The target is nucleoside triphosphate pyrophosphatase from Bacteria candidate phyla.

Target sequence: MTPSLILASGSPQRKRILEKLGIRFQAFPSRIDESHDGRTRVHAICKHIAFKKAQAVSESFATHWVLGVDTIVVLPSGTVCGKPESKKVARRMLREYSGRYCDVYSGIALVHHSSAKKMVRYEKTRLFFRSFSDEEIDAYLELDRWQGSSGAMTIEGVEGRWVKRIQGCYWNIVGLPVNSLKKMLTSRQVNQ

Starting nanobody binder, numbered sequentially along its chain: QVQLVESGGGLVQAGGSLRLSCAASESTFIIRSMGWFRQAPGPEREFVATIIWSGGSTYYRNSVKGRFTISRDNAKNTVYLQMNNMKPEDTAVYYCAAFAIDEDTGSFVETYWGQGTQVTVSS

Predicted starting complex, target first:
Amino acid sequence: MTPSLILASGSPQRKRILEKLGIRFQAFPSRIDESHDGRTRVHAICKHIAFKKAQAVSESFATHWVLGVDTIVVLPSGTVCGKPESKKVARRMLREYSGRYCDVYSGIALVHHSSAKKMVRYEKTRLFFRSFSDEEIDAYLELDRWQGSSGAMTIEGVEGRWVKRIQGCYWNIVGLPVNSLKKMLTSRQVNQ
Amino acid sequence: QVQLVESGGGLVQAGGSLRLSCAASESTFIIRSMGWFRQAPGPEREFVATIIWSGGSTYYRNSVKGRFTISRDNAKNTVYLQMNNMKPEDTAVYYCAAFAIDEDTGSFVETYWGQGTQVTVSS
Repeated sequence: MTPSLILASGSPQRKRILEKLGIRFQAFPSRIDESHDGRTRVHAICKHIAFKKAQAVSESFATHWVLGVDTIVVLPSGTVCGKPESKKVARRMLREYSGRYCDVYSGIALVHHSSAKKMVRYEKTRLFFRSFSDEEIDAYLELDRWQGSSGAMTIEGVEGRWVKRIQGCYWNIVGLPVNSLKKMLTSRQVNQ
Repeated sequence: QVQLVESGGGLVQAGGSLRLSCAASESTFIIRSMGWFRQAPGPEREFVATIIWSGGSTYYRNSVKGRFTISRDNAKNTVYLQMNNMKPEDTAVYYCAAFAIDEDTGSFVETYWGQGTQVTVSS
């Protein structure tokens, strides 16, 4: 019997993806300070935060594998995107994507506290966008799908109109690097 | 792969209506959205309308809002474009497009395209 995971996240999207994969889990959101220790590279940031989430929760679930994930959106300029504070900021982000791309990085960590085992990886997915006009951007911004979303968009809101192609894993964009997770779960470390 | 078959194009007078349809073949890929792009004489296809398969949300190019309506039949993987109050500037080849993924891997190669259907609006 495959052991159940503890998901150190409250994300509905990550829960739904695990359910789709048939992976048994319990969710227990972490309450860590998600600031980083001065690392500047995006893959190092997302790995560090994913590990801190899993580590903090693993102390309460010492005999379970605990899964931590952190997802960061990066503009072509190299700017790490949070949720836009205004339409003006959202418009600027979308203009930067137009005819270009954005990168989605996820760090992923599995931690088993009682055995002191850990695995930490990252995964990058690049979304390539068709060019879109200021009028198209303004129409999108009227739909309230940009508010509350890192990078001013959800993949569902843009995939049928603006996405040209995806290099990497679609589910990583949604919030869970599935290919990395599958490799980690099938490893000897997890299946002893 | 997803194969797309359009139908319903043709000639219409300004102010008239046409209805396009597009059926997607059965596939191991999961359709995320289907929609329509168009290409007039010129270099680029322009977005017209899309419908998100989950939840049914729709999006339109501003110039067609209120005149065009996209709808779907999920059981048949079919999308429809009802085009009303047509104008000469709507003249174009209309392409069905599907955004689809391999659900197991999450890989996406590119948008899948139909062969196109000519729509001509005479003044």

All structures here are computed models, and the binding outcomes drawn from them are predictions rather than measurements.

## Trial 1

The binder takes F to Y at position 99 and T to Y at position 111, both in CDR3. Predicted binding is greatly reduced, so the starting design remains the parent. F99 rests against target E159, V163, I166 and Y170, while T111 only grazes the surface. The variant has no reliable placement. A hydroxyl in this largely hydrophobic patch or extra bulk at 111 could be responsible.

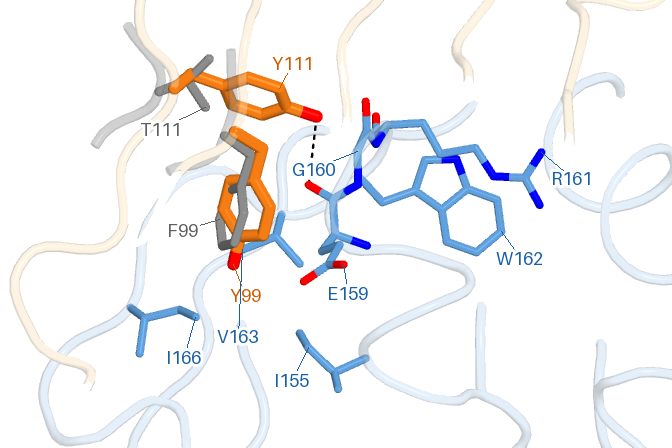
F to Y at 99 and T to Y at 111 near target E159, V163 and I166, with old side chains gray, new ones orange and target residues blue. Only one of the repeated predictions is pictured each time, with dashes for its possible hydrogen bonds; the text counts only contacts that most of the models share.

## Trial 2

In CDR3, S to L at position 107 comes with F to E at position 108. Predicted binding is improved, and this variant becomes the parent. S107 only brushes target G168, whereas L107 packs against target G168 and C169, suggesting that this loop suits a larger nonpolar group. E108 gives up the contacts of F108 with target R165 and I166.

Elsewhere, binder T105 gains a backbone hydrogen bond to target N179, V109 settles against target I166, and R32 loses its salt bridge to target E156. Neither mutation can be credited alone.

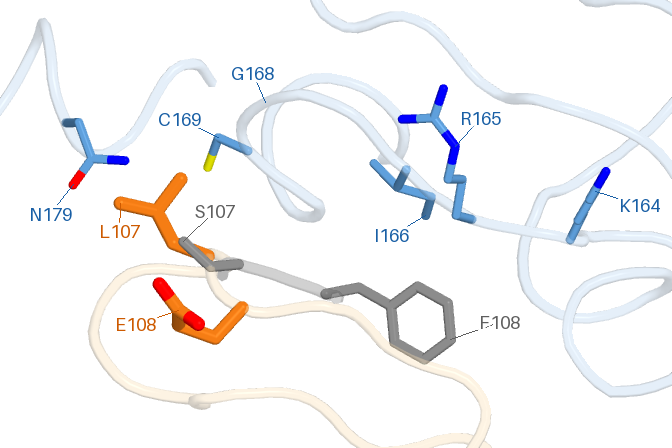
S to L at 107 and F to E at 108, with target R165, I166, G168 and C169.

## Trial 3

R to N at position 32 in CDR1 is paired with Y to W at position 59 in CDR2. Predicted binding is sharply reduced. In the parent, R32 forms a salt bridge with target E159 and a hydrogen bond with target Y170, while Y59 hydrogen-bonds to target R145 and lies against target R161. Asparagine lacks the charge and tryptophan the hydroxyl, but without a dependable model either explanation is tentative.

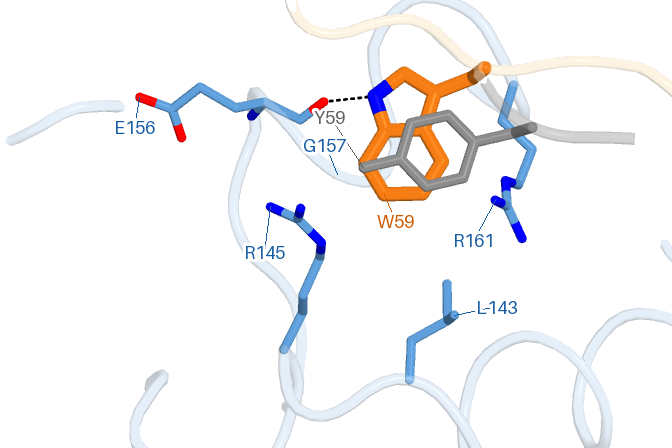
Y to W at 59, with target L143, R145 and R161.

## Trial 4

With T to S at position 50 in CDR2 and D to Y at position 104 in CDR3, predicted binding is greatly reduced. The parent's T50 touches target R161, and D104 makes a backbone hydrogen bond to target K182. The variant cannot be placed with confidence, leaving open whether the lost methyl group or the swap of an acid for a ring matters more.

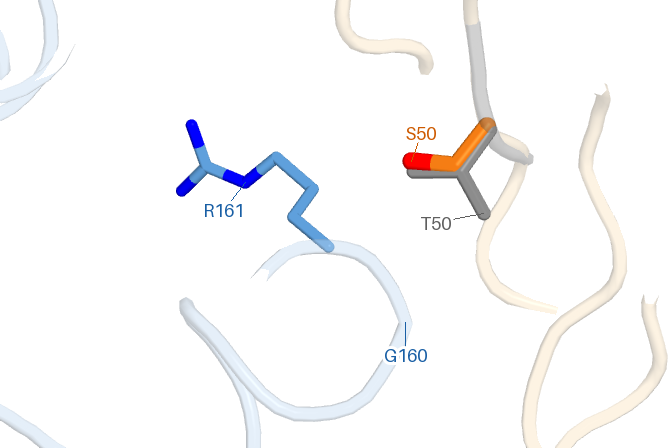
T to S at 50, overlaid on the parent's pose beside target G160 and R161.

## Trial 5

The mutations are E to P at position 103 and V to E at position 109, both in CDR3. Predicted binding is strongly reduced. E103 meets target W171 through packing and a backbone hydrogen bond, and V109 contacts target I166. No trustworthy complex emerges. Proline may distort the loop, and glutamate may be a poor neighbor for a hydrophobic side chain.

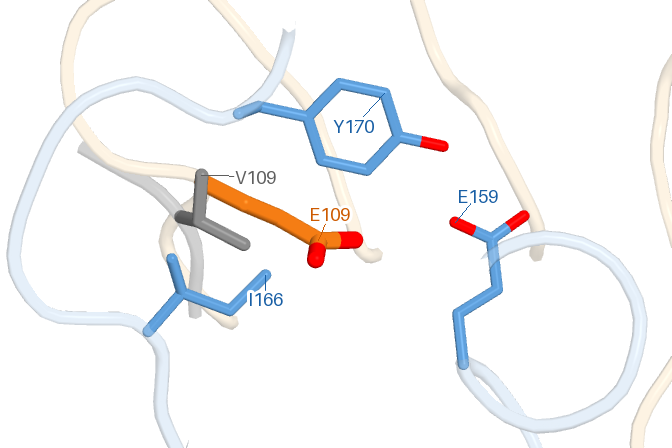
V to E at 109, with target E159, I166 and Y170.

## Trial 6

CDR1 receives I to V at position 30. Predicted binding is improved, and V30 is carried forward. Neither residue keeps a steady contact with the target, so the contacts do not explain the gain.

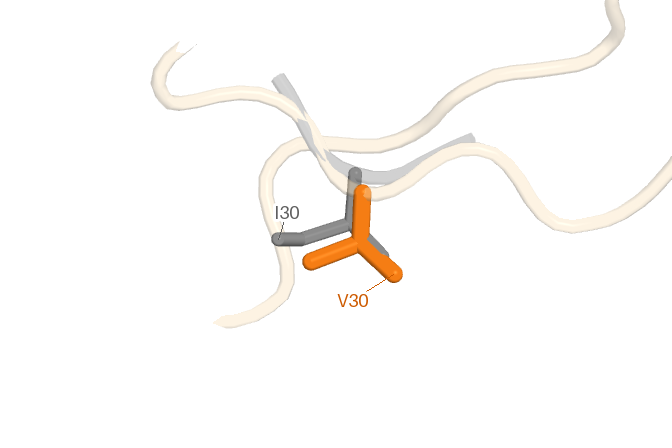
I to V at 30, with no target residue near enough to draw.

## Trial 7

R to K at position 32 accompanies S to D at position 54 in CDR2, and predicted binding is reduced. K32 still leans on target Y170 but loses the hydrogen bond to it and the salt bridge to target E159. Position 54 has no lasting target contact with either residue, which makes position 32 the likelier cause.

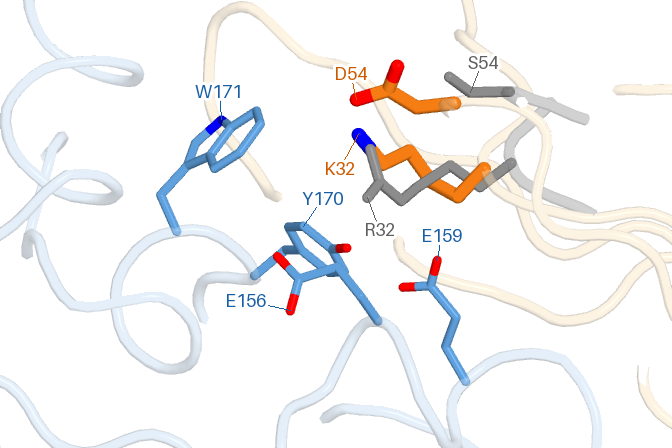
R to K at 32 and S to D at 54, with target E159 and Y170.

## Trial 8

This trial combines R to Y at position 32 with Y to F at position 59. The result is a large reduction in predicted binding, with no reliable bound arrangement. Tyrosine cannot reproduce the salt bridge from R32 to target E159. Phenylalanine keeps the ring that Y59 sets against target R161, so it looks the milder change, although the two are not separated.

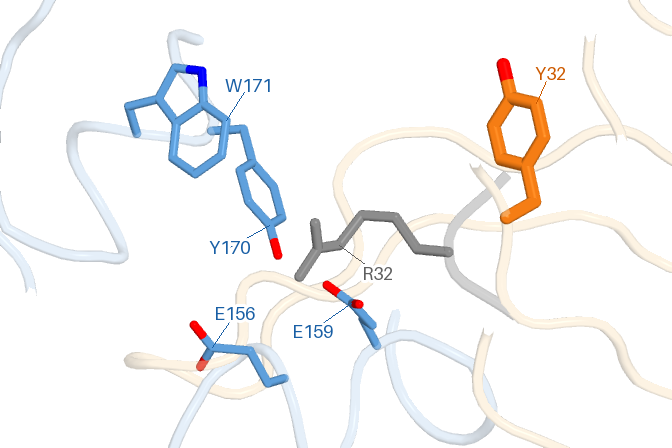
R to Y at 32, overlaid on the parent's pose near target E159 and Y170.

## Trial 9

After Y to R at position 59 and G to F at position 106 in CDR3, predicted binding is greatly reduced. In the parent, Y59 lies against target R161, and G106 shares a backbone hydrogen bond with target Y170. The new contacts are uncertain, but R59 could be repelled by target R145 and R161. The part played by F106 is unknown.

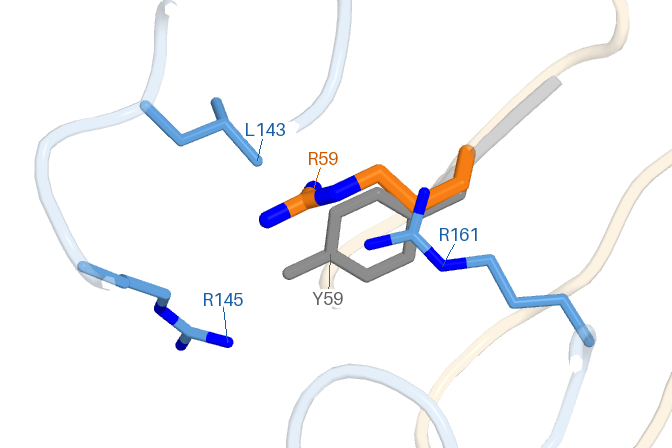
Y to R at 59, overlaid on the parent's pose near target L143, R145 and R161.

## Trial 10

L to D at position 107 is tried with V to I at position 109. Predicted binding is sharply reduced. L107 packs against target C169, whereas D107 only skims that loop. I109 makes a backbone hydrogen bond with target I166 but loses the packing of V109 against target I166 and Y170. New contacts from binder T50 and F99 apparently cannot offset the lost nonpolar packing.

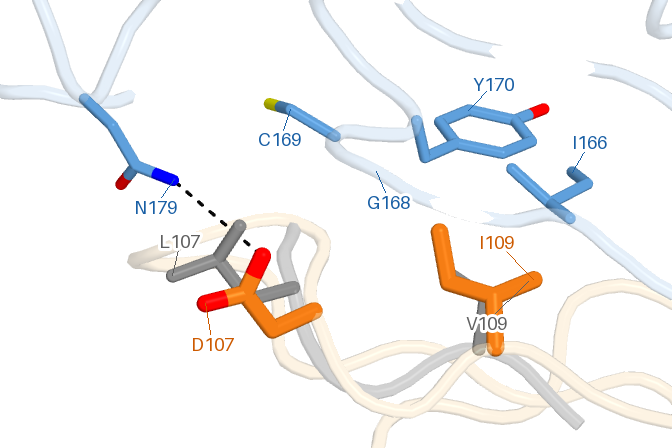
L to D at 107 and V to I at 109, with target I166, C169 and Y170.

## Trial 11

R to K at position 32 is now tested alone, and predicted binding is reduced. K32 touches target E159 and Y170 but forms neither the salt bridge nor the hydrogen bond. Positive charge alone seems insufficient: arginine's longer reach and multiple hydrogen-bond donors probably let it engage both partners at once.

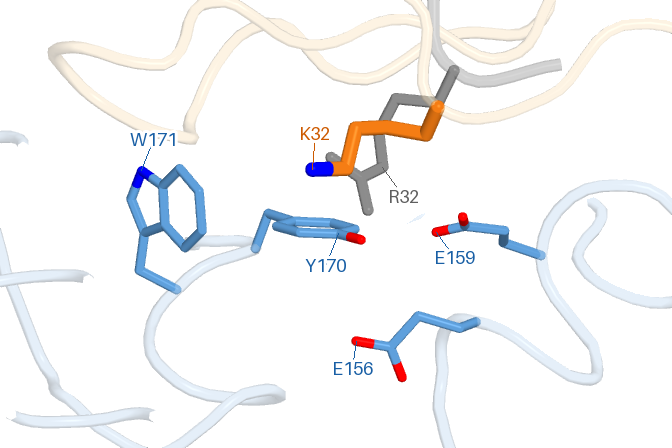
R to K at 32, with target E156, E159, Y170 and W171.

## Trial 12

The binder takes L to E at position 107 and V to M at position 109. Predicted binding is strongly reduced. Packing against target C169, I166 and Y170 gives way to glancing contacts, of E107 with target G168 and N179 and of M109 with target R165. As in trial 10, an acid appears to replace leucine poorly, though position 109 again changes too.

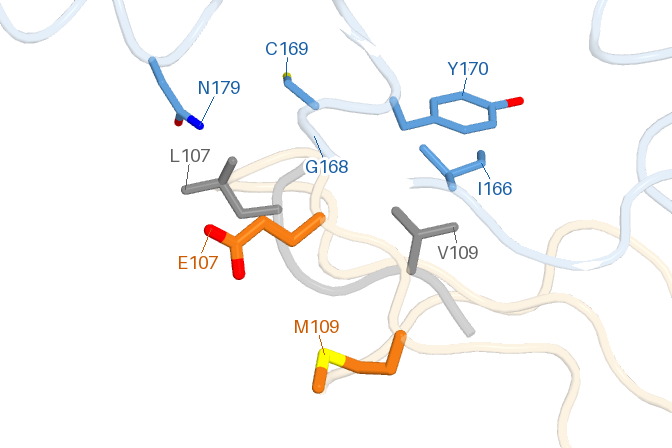
L to E at 107 and V to M at 109, with target I166, G168, C169 and Y170.

## Trial 13

F to E at position 99 and L to G at position 107 together leave predicted binding greatly reduced. The parent's F99 contacts target E159, V163 and Y170, and L107 covers target C169. The variant finds no convincing placement, plausibly because two hydrophobic side chains disappear and E99 would face another acid in target E159.

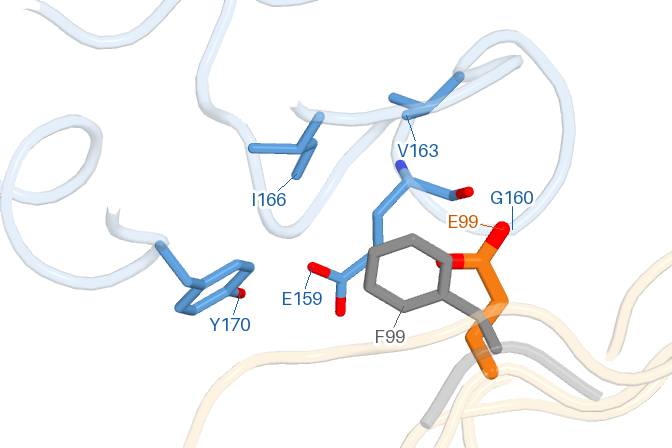
F to E at 99, overlaid on the parent's pose near target E159, V163 and Y170.

## Trial 14

With G to W at position 106, predicted binding is essentially unchanged, and the parent is kept. W106 preserves the backbone hydrogen bond with target Y170 and adds packing against target Y170 and W171. Binder S33 gains a hydrogen bond to the backbone of target E159, and F99 shifts from target Y170 toward G160 and K164. However, I101 loses contact with target W171, and E103 loses a salt bridge to target K20. The gains and losses may cancel.

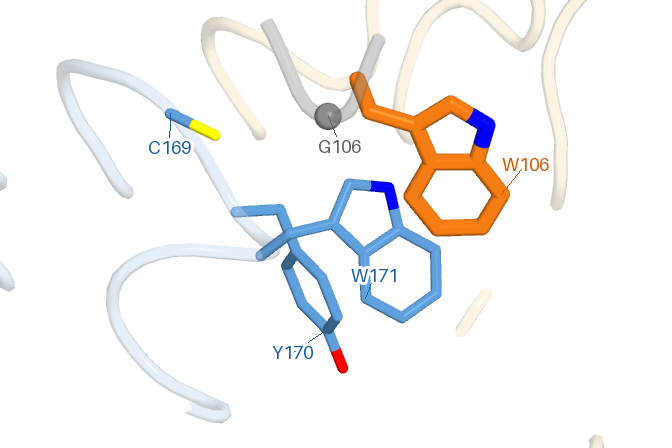
G to W at 106, with target C169, Y170 and W171.

## Trial 15

Y to P at position 59 joins F to L at position 99. Predicted binding is greatly reduced. P59 still touches target R161, while L99 keeps target E159 but loses target V163 and Y170. Leucine may be too small to span this patch, and proline may strain the CDR2 backbone. Added contacts from binder T50 and T111 do not make up the difference.

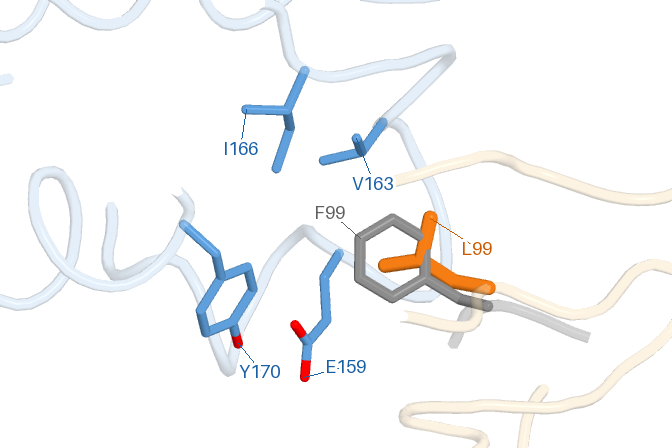
F to L at 99, with target E159, V163, I166 and Y170.

## Trial 16

CDR3 receives I to V at position 101 and G to W at position 106. Predicted binding is improved, and both mutations enter the parent. V101 gives up the packing of I101 against target Y170 and W171, and W106 takes it over while retaining its backbone hydrogen bond. Binder S33 and F99 change as in trial 14, and E103 loses its bonds to target K20 and W171.

Since W106 alone makes little difference, shortening residue 101 tips the balance in this setting. Perhaps valine leaves the tryptophan more room on a surface for which it and isoleucine would compete.

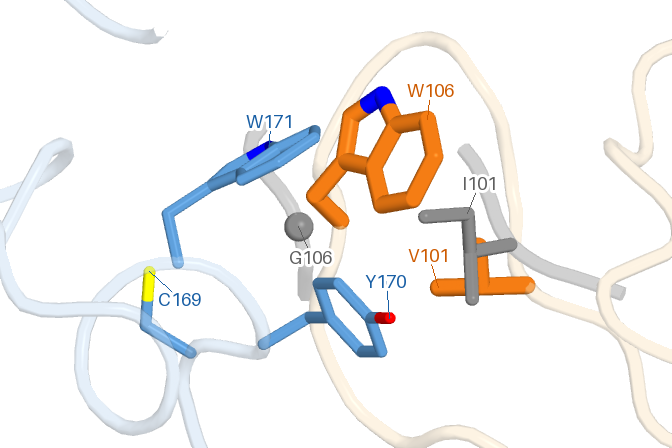
I to V at 101 and G to W at 106, with target C169, Y170 and W171.

## Trial 17

W to Y at position 106 is paired with L to P at position 107. Predicted binding is sharply reduced, and the parent stands. W106 covers target Y170 and W171, and L107 fits against target G168, C169 and N179, but their replacements cannot be positioned reliably. The smaller ring may cover less surface, and proline may disturb the neighboring backbone hydrogen bond to target Y170.

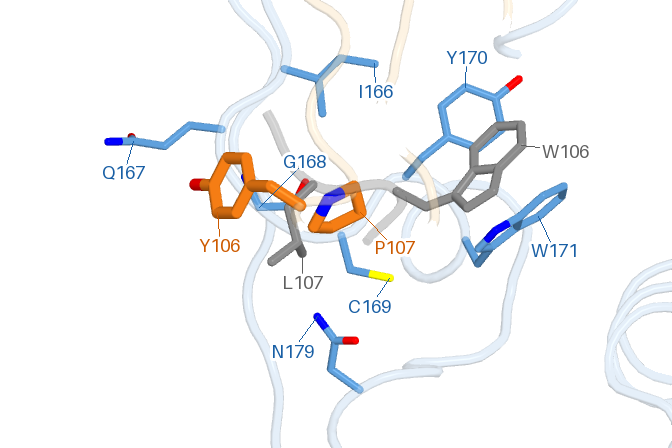
W to Y at 106 and L to P at 107, overlaid on the parent's pose near target C169, Y170 and W171.

## The resulting design

The best design comes from trial 16, with predicted binding greatly improved over the start. Its changed residues are V30, V101, W106, L107 and E108.

Final sequence: QVQLVESGGGLVQAGGSLRLSCAASESTFVIRSMGWFRQAPGPEREFVATIIWSGGSTYYRNSVKGRFTISRDNAKNTVYLQMNNMKPEDTAVYYCAAFAVDEDTWLEVETYWGQGTQVTVSS

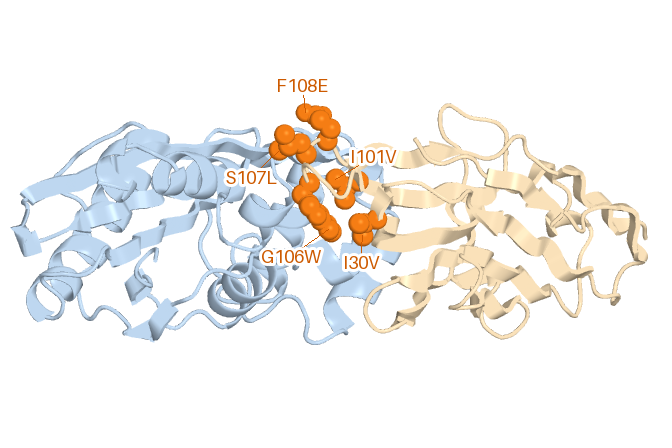
The whole final complex, with the target pale blue, the binder pale orange and side chains that differ from the start as orange spheres.

## What the predictions favor

The predictions favor a CDR3 that runs along target K164 to Y170, held by backbone hydrogen bonds from binder positions 106, 108, 109 and 111. Hydrophobic side chains accompany this pairing: F99 against target V163 and I166, L107 against target C169, V109 against target I166 and Y170, and W106, combined with the smaller V101, against target Y170 and W171.

Among polar contacts, arginine at binder position 32 has the clearest support, linking target E159 and Y170. The final model also sets Y59 against target R145 and R161, and gives E108 and E110 salt bridges to target R165, though no trial isolates these.

The predictions disfavor replacing R32, even with lysine. On the weaker evidence of paired mutations, they also argue against acids at binder positions 99, 107 and 109, other substitutions for Y59, F99 or V109, and proline at contacting positions.